# A minibinder against a putative aldolase

The starting design is a 71-residue minibinder that lays its second and third helices against a putative 4-hydroxy-4-methyl-2-oxoglutarate aldolase from Pseudomonadota. All structures and outcomes here are computed, and none has been measured.

Target sequence: MTAAVTPSLFEGLATSLISDCMQRIAGTYGLDARHGDAPLLGTAYTVRVRQGDNLHIHEALRHVQPGDVLVVDGGGSLERALVGEIMMQVARKRGCAGFVIDGAIRDQSAFRRDAFPVYAAGVTHRGPYKNGPGETRCAVSIGGVVVNHGDIVIGDEDGVVFVAPAQAAAVAKAARAKLADETRTLADIAAGKYDDSWIDAALGR

Starting binder sequence: GRRRRSARFRGMNRAELAREARELARDTDASVDPLLRRQMRWVLRAARFTDDVDYVRSVAELFEDIRDAVA

Here is the predicted structure of the unmutated complex.
């Protein structure tokens, strides 16, 4: 009741564990890490843009706080890159933890060089318009999932998941328990003691 | 069979349990394969970010079981 909900609740927890604890239907689809394997952990700052336009992304970057993750609904369009190296450097200077772009990026090598977390639907060299319209801090659609401003963002090599703050403690607790269970299973496998009899029950035998 | 909870960890607070878990991981480091060693480090990392004492006790108990299995 009184404990603060922070992204740190999810330290050490893989997106696959978290997704399993959200009935396997809450995770995003179609967004790949374009920066390498550095993990992402932070709080969503949401932006909706006209496809191929980044005016409101520039506006959002004026207001981000350290630990924010810029989360951009670009409609999944790959026609024009919404962010590149300059916007990455602005974000880094302001303490952003990374980007999640339901759309395209450019300057992929800069994100990899600096290990700045970015998840995107694709890559293109074609630059954006800067005309709007758009909206910040609104509910957005990202990879098939509704994301609200302030949701917790967790990313790794398997992709990105979002957790509503109201559910964060329960989800993190379940994911930690699953991590411990998986560790016992791995220990059993290493010892030659893995029990796979659950398969018979699952097959109704 | 039914696994017995270790009396060793009874009454310990979160910080004491976390220390015990770290010591158990260190004591088994050379005896477990690299995959399991890496997994135990992830478990320890996740345990640092919760105040759930029962969870941290379960981690110490898990690591004790692993140590005993490789002894």
């Amino acid at each position: 009741m009184t404990a603060a909900v922070t992204p740190s609740l999810f330290e050490g927890l893989a997106t696959s564990l978290i997704s399993d604890c959200m009935q396997r239907i809450a995770g995003t689809y179609g967004l790949d890490a374009r920066h390498g394997d550095a993990p992402l952990l932070g709080t969503a700052y949401t932006v909706r843009v006209r496809q191929g336009d980044n005016l409101h992304i520039h506006e959002a970057l004026r207001h981000v706080q350290p630990g924010d993750v810029l989360v951009v609904d670009g409609g999944g369009s790959l026609e024009r890159a919404l962010v590149g190296e300059i916007m990455m450097q602005v974000a880094r200077k302001r303490g952003c933890a990374g980007f999640v772009i339901d759309g395209a990026i450019r300057d992929q090598s800069a994100f990899r060089r600096d290990a700045f977390p970015v998840y995107a639907a694709g890559v293109t060299h074609r630059g954006p318009y800067k005309n709007g319209p758009g909206e910040t801090r609104c509910a957005v659609s990202i990879g098939g999932v509704v994301v609200n401003h302030g949701d917790i963002v967790i990313g790794d090599e398997d992709g990105v998941v979002f957790v509503a703050p109201a559910q964060a403690a329960a989800v993190a607790k379940a994911a930690r328990a699953k991590l411990a269970d998986e560790t016992r299973t791995l220990a059993d496998i290493a010892a030659g003691k893995y029990d796979d009899s659950w398969i018979d029950a699952a097959l109704g035998r | 069979g039914r696994r017995r909870r270790s009396a060793r960890f009874r009454g310990m607070n979160r910080a004491e349990l976390a220390r015990e878990a770290r010591e158990l991981a260190r004591d088994t480091d050379a005896s477990v394969d690299p995959l399991l060693r890496r997994q135990m480090r992830w478990v320890l990392r996740a345990a640092r970010f919760t105040d759930d004492v029962d969870y941290v006790r379960s981690v110490a108990e898990l690591f004790e079981d692993i140590r005993d299995a490789v002894a």

The site combines the target's C-terminal helix, from K173 to A190, with an N-terminal stretch from S8 to A14. Binder residues L36, Q39, V43, L62 and I66 rest on the target helix between L179 and A187. The binder's T50 and Y55 hydrogen-bond to target R176, while its R45 and F49 reach target E11.

Each new design is made from, and compared with, the best so far, called the working design.

## Helix 2 and its neighbours

Q: How does the starting design fare with D33E, L36E, V43L and Y55V?

A: It is predicted to bind far worse, and the replacements are dropped. No reliable pose emerges, so only the old contacts offer clues. L36E puts a charge where leucine lay against target L186 and A187, and Y55V removes the hydroxyl available to bond with the backbone of target R176. Either could be costly, but their effects cannot be separated.

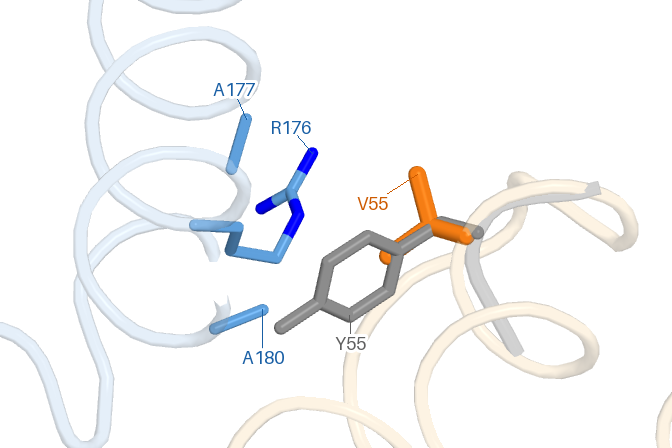
Y55V near target R176, A177 and A180, with the variant laid onto the earlier pose and the old side chain in gray, the new in orange and target residues in blue. Each close-up shows one of several predicted models, with close polar atoms joined by dashes; the text counts only contacts that most of the models share.

Q: What does W42R do on its own?

A: It comes out ahead in the prediction and becomes the working design. The tryptophan only grazed target G12 and L179. Arginine grazes these and A14, while binder Q39 loses its hydrogen bond to target T183. These contacts do not explain the gain, though a flexible, polar side chain may suit the edge of the site better than a large ring.

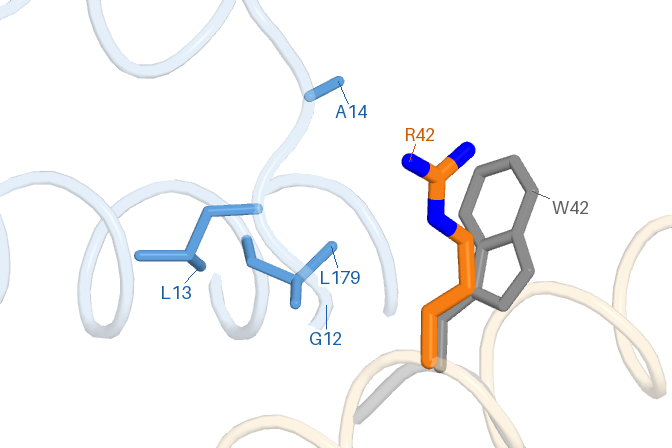
W42R beside target G12, L13, A14 and L179.

## Around target R176 and E11

Q: What follows from R2S, T50E and Y55W?

A: This design is predicted to bind worse and is set aside. Yet much looks favorable: S2 removes a positive charge near target R184, E50 forms a salt bridge with target R176, and binder D52 gains one with target K173. W55 keeps the bond to the R176 backbone and also packs against target A180, which binder L62 stops touching. The cause is unclear, but added salt bridges evidently do not guarantee a better prediction.

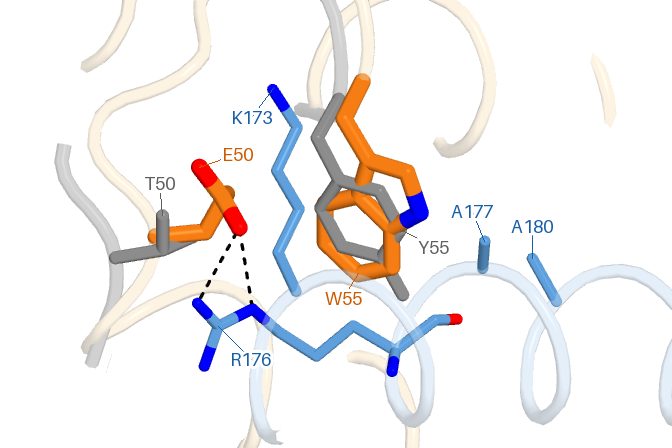
Y55W and T50E with target K173, R176, A177 and A180.

Q: Where do V43L, F49H and Y55E leave the design?

A: Ahead in the prediction, so all three are carried forward. L43 keeps contact with target L179 and trades T183 for A180. Like the phenylalanine before it, H49 lies against target S8 and E11, but its ring nitrogens allow hydrogen bonds to E11 and the S8 backbone, and it also reaches L9. E55 swaps tyrosine's backbone bond for a salt bridge with target R176.

Nearby, binder R48 takes over the E11 salt bridge from R45, A46 gains contact with target L13, and T50 leaves R176. Better polar matching plausibly helps, though no single replacement can be credited. V43L was also in the first design, a reminder that a group's outcome says little about each member.

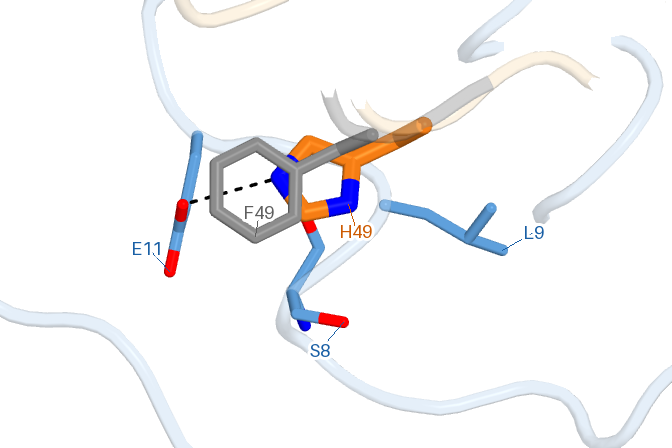
F49H with target S8, L9 and E11.

## The start of helix 2 and the rest of the binder

Q: What is the effect of D33P, L35Y, Q39K and R45I?

A: The design is predicted to bind better and takes over as the working design. P33 settles against target A190, which aspartate only brushed, and Y35 keeps leucine's contact with target L186. K39 still lies along target T183 and L186 but adds a salt bridge to E182, showing how lysine can pack with its stem and pair with its tip. I45 rests on target E11 and G12, which R45 had come to touch only lightly, and binder L62 packs on target A180 again. The gain belongs to the set and may reflect both closer packing and the new charge pair.

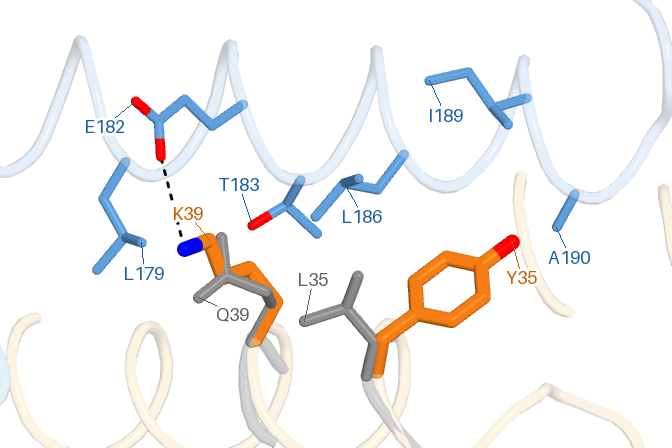
Q39K and L35Y with target L179, E182, T183, L186, I189 and A190.

Q: Does the charge reversal R26E change the prediction?

A: Not appreciably, and the working design stays. Position 26 is in helix 1, and neither side chain has a lasting contact with the target, which probably explains why its charge matters so little.

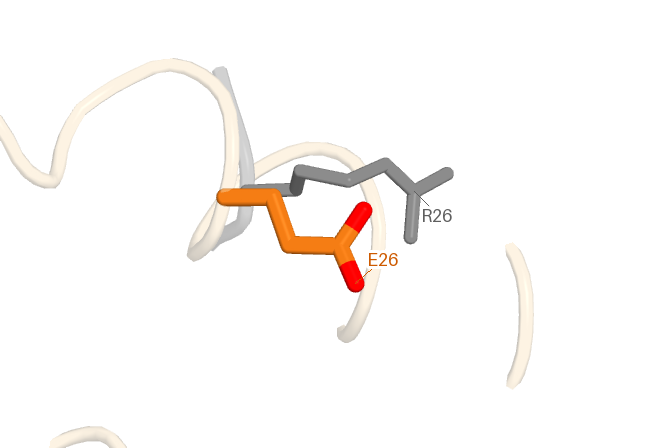
R26E, with no target residue close enough to draw.

Q: How do Y35V, L36Q, D52Y and E55Y fare together?

A: They come out far behind in the prediction and are discarded. There is no dependable pose to inspect. Previously, Y35 and L36 both covered target L186, E55 paired with target R176, and D52 only skimmed target K173. Tyrosine at 55 was compatible with a bound pose earlier, so suspicion falls more on shrinking residue 35 and making residue 36 polar. That remains an inference.

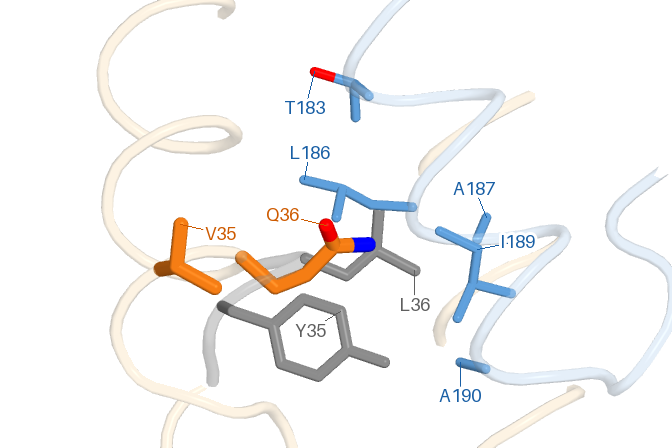
L36Q and Y35V with target T183, L186, A187, I189 and A190.

Q: What happens with Y35E alone?

A: The prediction is about level, so Y35 is kept. Glutamate still packs against target L186, presumably through its methylene groups, and binder L36 gains contact with target T183. Position 35 apparently needs no aromatic ring and can tolerate a charge.

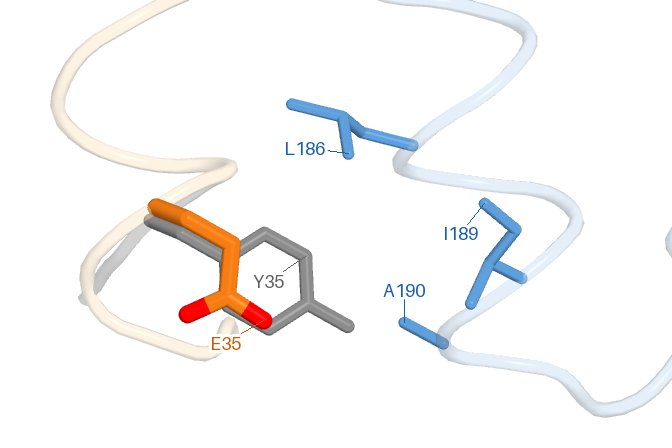
Y35E near target L186, I189 and A190.

Q: What comes of F9I, R10K and R22A?

A: Predicted binding is much the same, and none is kept. Positions 9 and 10 lie in the binder's N-terminal loop and 22 in helix 1, with no steady hold on the target before or after.

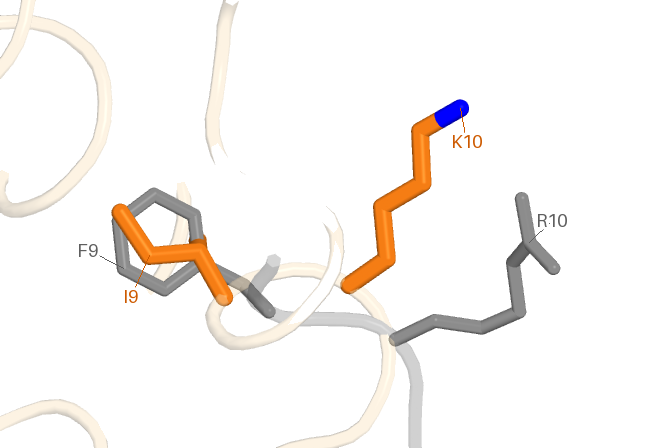
F9I and R10K, with no target residue within drawing range.

Q: How does D27E compare with the working design?

A: The two are roughly tied in the prediction, and D27 stays. The replacement lengthens an acidic side chain in helix 1 that does not engage the target in either form. Binder L62 loses contact with target A180, with no evident cost.

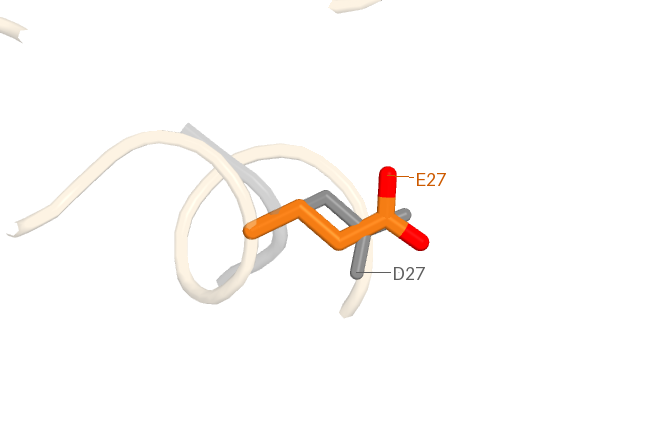
D27E, with no target residue near enough to show.

Q: And A30R?

A: It comes out neither ahead nor behind in the prediction and is not adopted. Despite its length and charge, arginine at this helix 1 position finds no steady partner on the target, just as alanine found none.

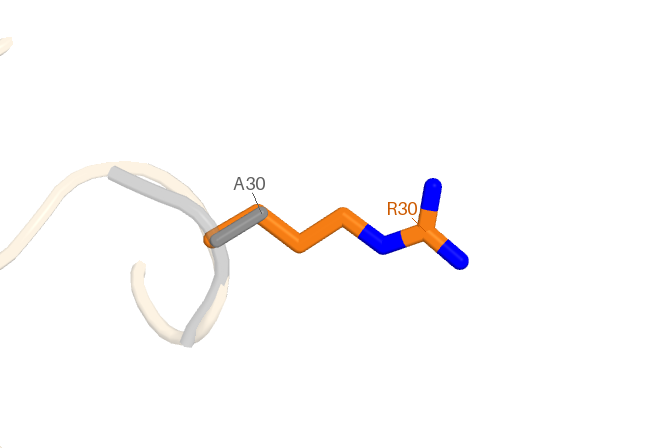
A30R, with no target residue close enough to appear.

## The flanks of the C-terminal helix and outlying positions

Q: What results from R3M, L36A and L62F?

A: This design is predicted to bind far worse, and the working design stands. Position 3 has no stable target contact either way. A36 still touches target L186 but no longer reaches A187, and F62 keeps target T183 and R184 while losing A180.

Target alanines leave shallow spaces that a leucine can fill, so alanine at 36 may be too short and phenylalanine at 62 too bulky. The lost A180 contact alone is an unlikely cause, since it also vanished with D27E. Every design that replaces L36 has fallen far behind, although always alongside other replacements.

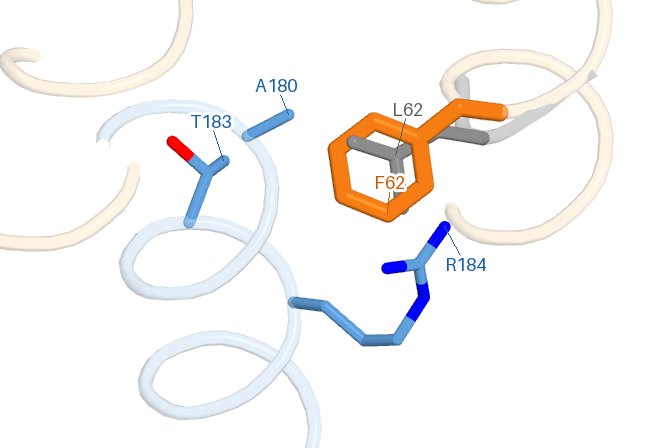
L62F with target A180, T183 and R184.

Q: What does R41E do in helix 2?

A: It leaves the prediction essentially unchanged, and R41 remains. Although this helix carries much of the interface, neither side chain at 41 holds on to the target. Lying in a binding helix does not make a residue a binding residue.

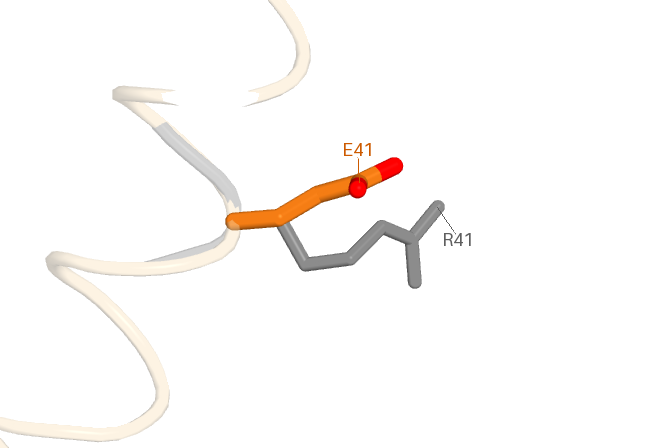
R41E, with no target residue in drawing range.

Q: How does the design respond to R5L?

A: Predicted binding holds about steady, and the replacement is left out. Exchanging a charge for a hydrophobic side chain in the binder's N-terminal loop creates no lasting contact with the target.

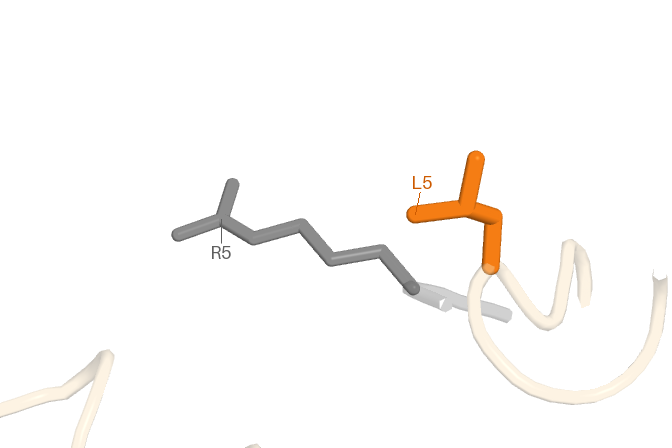
R5L, with no target residue close enough to show.

Q: What is the net result of R3E, R26E, K39N and E55W?

A: About a draw in the prediction, so the working design is retained. Positions 3 and 26 stay clear of the target. N39 gives up the salt bridge with target E182 for a hydrogen bond to T183, and W55 gives up the one with target R176 for a bond to its backbone. Both keep their packing.

Elsewhere, binder T50 bonds to R176, while R42 and L43 add packing on target L179 and T183, respectively. Binder A46 leaves target L13, R48 loses its bridge to E11, and H49 loses its bond to the S8 backbone. Gains and losses may cancel, which suggests that these salt bridges can be exchanged for other contacts.

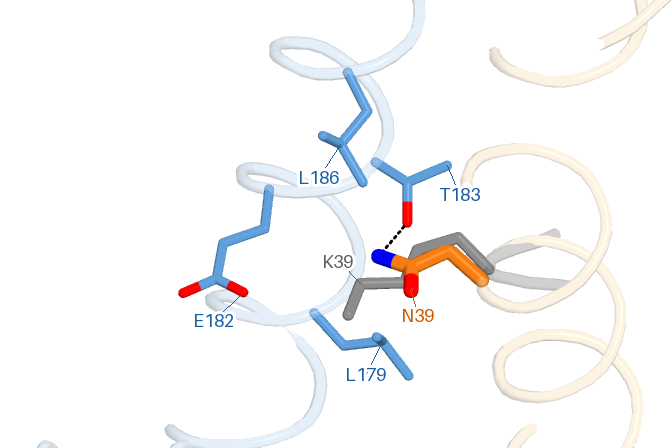
K39N with target L179, E182, T183 and L186.

Q: What do D27E, T28V and R37A bring?

A: No clear difference in predicted binding, and they are not kept. Positions 27 and 28 in helix 1 and 37 in helix 2 lack steady target contacts with either set of side chains.

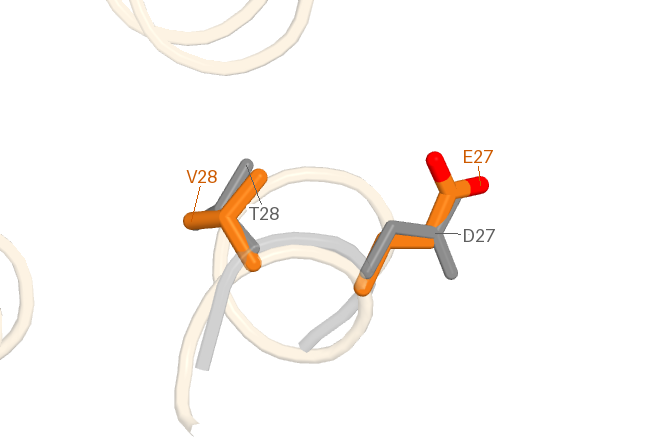
D27E and T28V, with no target residue near enough to draw.

## What the target wants from a binder

The best design overall carries D33P, L35Y, Q39K, W42R, V43L, R45I, F49H and Y55E. It is predicted to bind far better than the starting design, with a confidently modelled interface.

Final binder sequence: GRRRRSARFRGMNRAELAREARELARDTDASVPPYLRRKMRRLLIAARHTDDVDEVRSVAELFEDIRDAVA

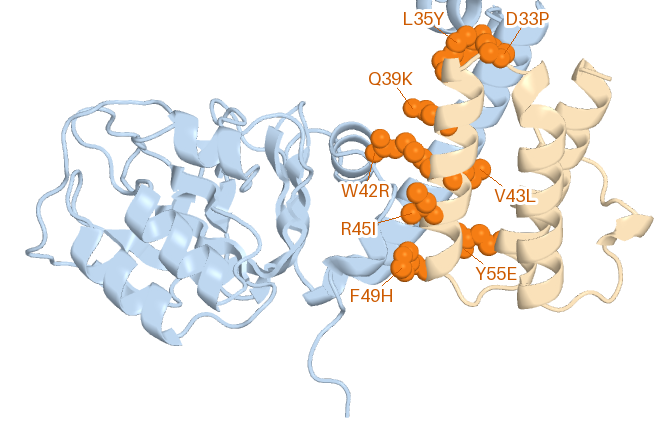
The final complex, with the target in pale blue, the binder in pale orange and side chains that differ from the start as orange spheres.

The predictions favor medium-sized aliphatic side chains along the target's C-terminal helix: binder L36 on L186 and A187, L43 on L179 and A180, L62 on A180, T183 and R184, and I66 on A187. Binder P33 extends this packing to target A190, while position 35 covers L186 about as well with glutamate as with tyrosine.

Around that strip, they favor side chains that both pack and make polar bonds. Binder K39 pairs with target E182 and E55 with R176, although asparagine and tryptophan serve comparably when introduced together. At the target's N-terminal stretch, binder H49 bonds to S8 and E11, R48 pairs with E11, and I45 and A46 add nonpolar contact. Arginine is preferred to tryptophan at binder position 42, the only gain traced to a single replacement, and in the final model it bonds to the backbone of target G12.

The predictions argue against making binder position 36 charged, polar or small, and more tentatively against a bulky ring at 62, though both warnings rest on combined replacements. They show little to gain from the changes tried in helix 1 or the binder's N-terminal loop, or from adding salt bridges without regard to the surrounding packing.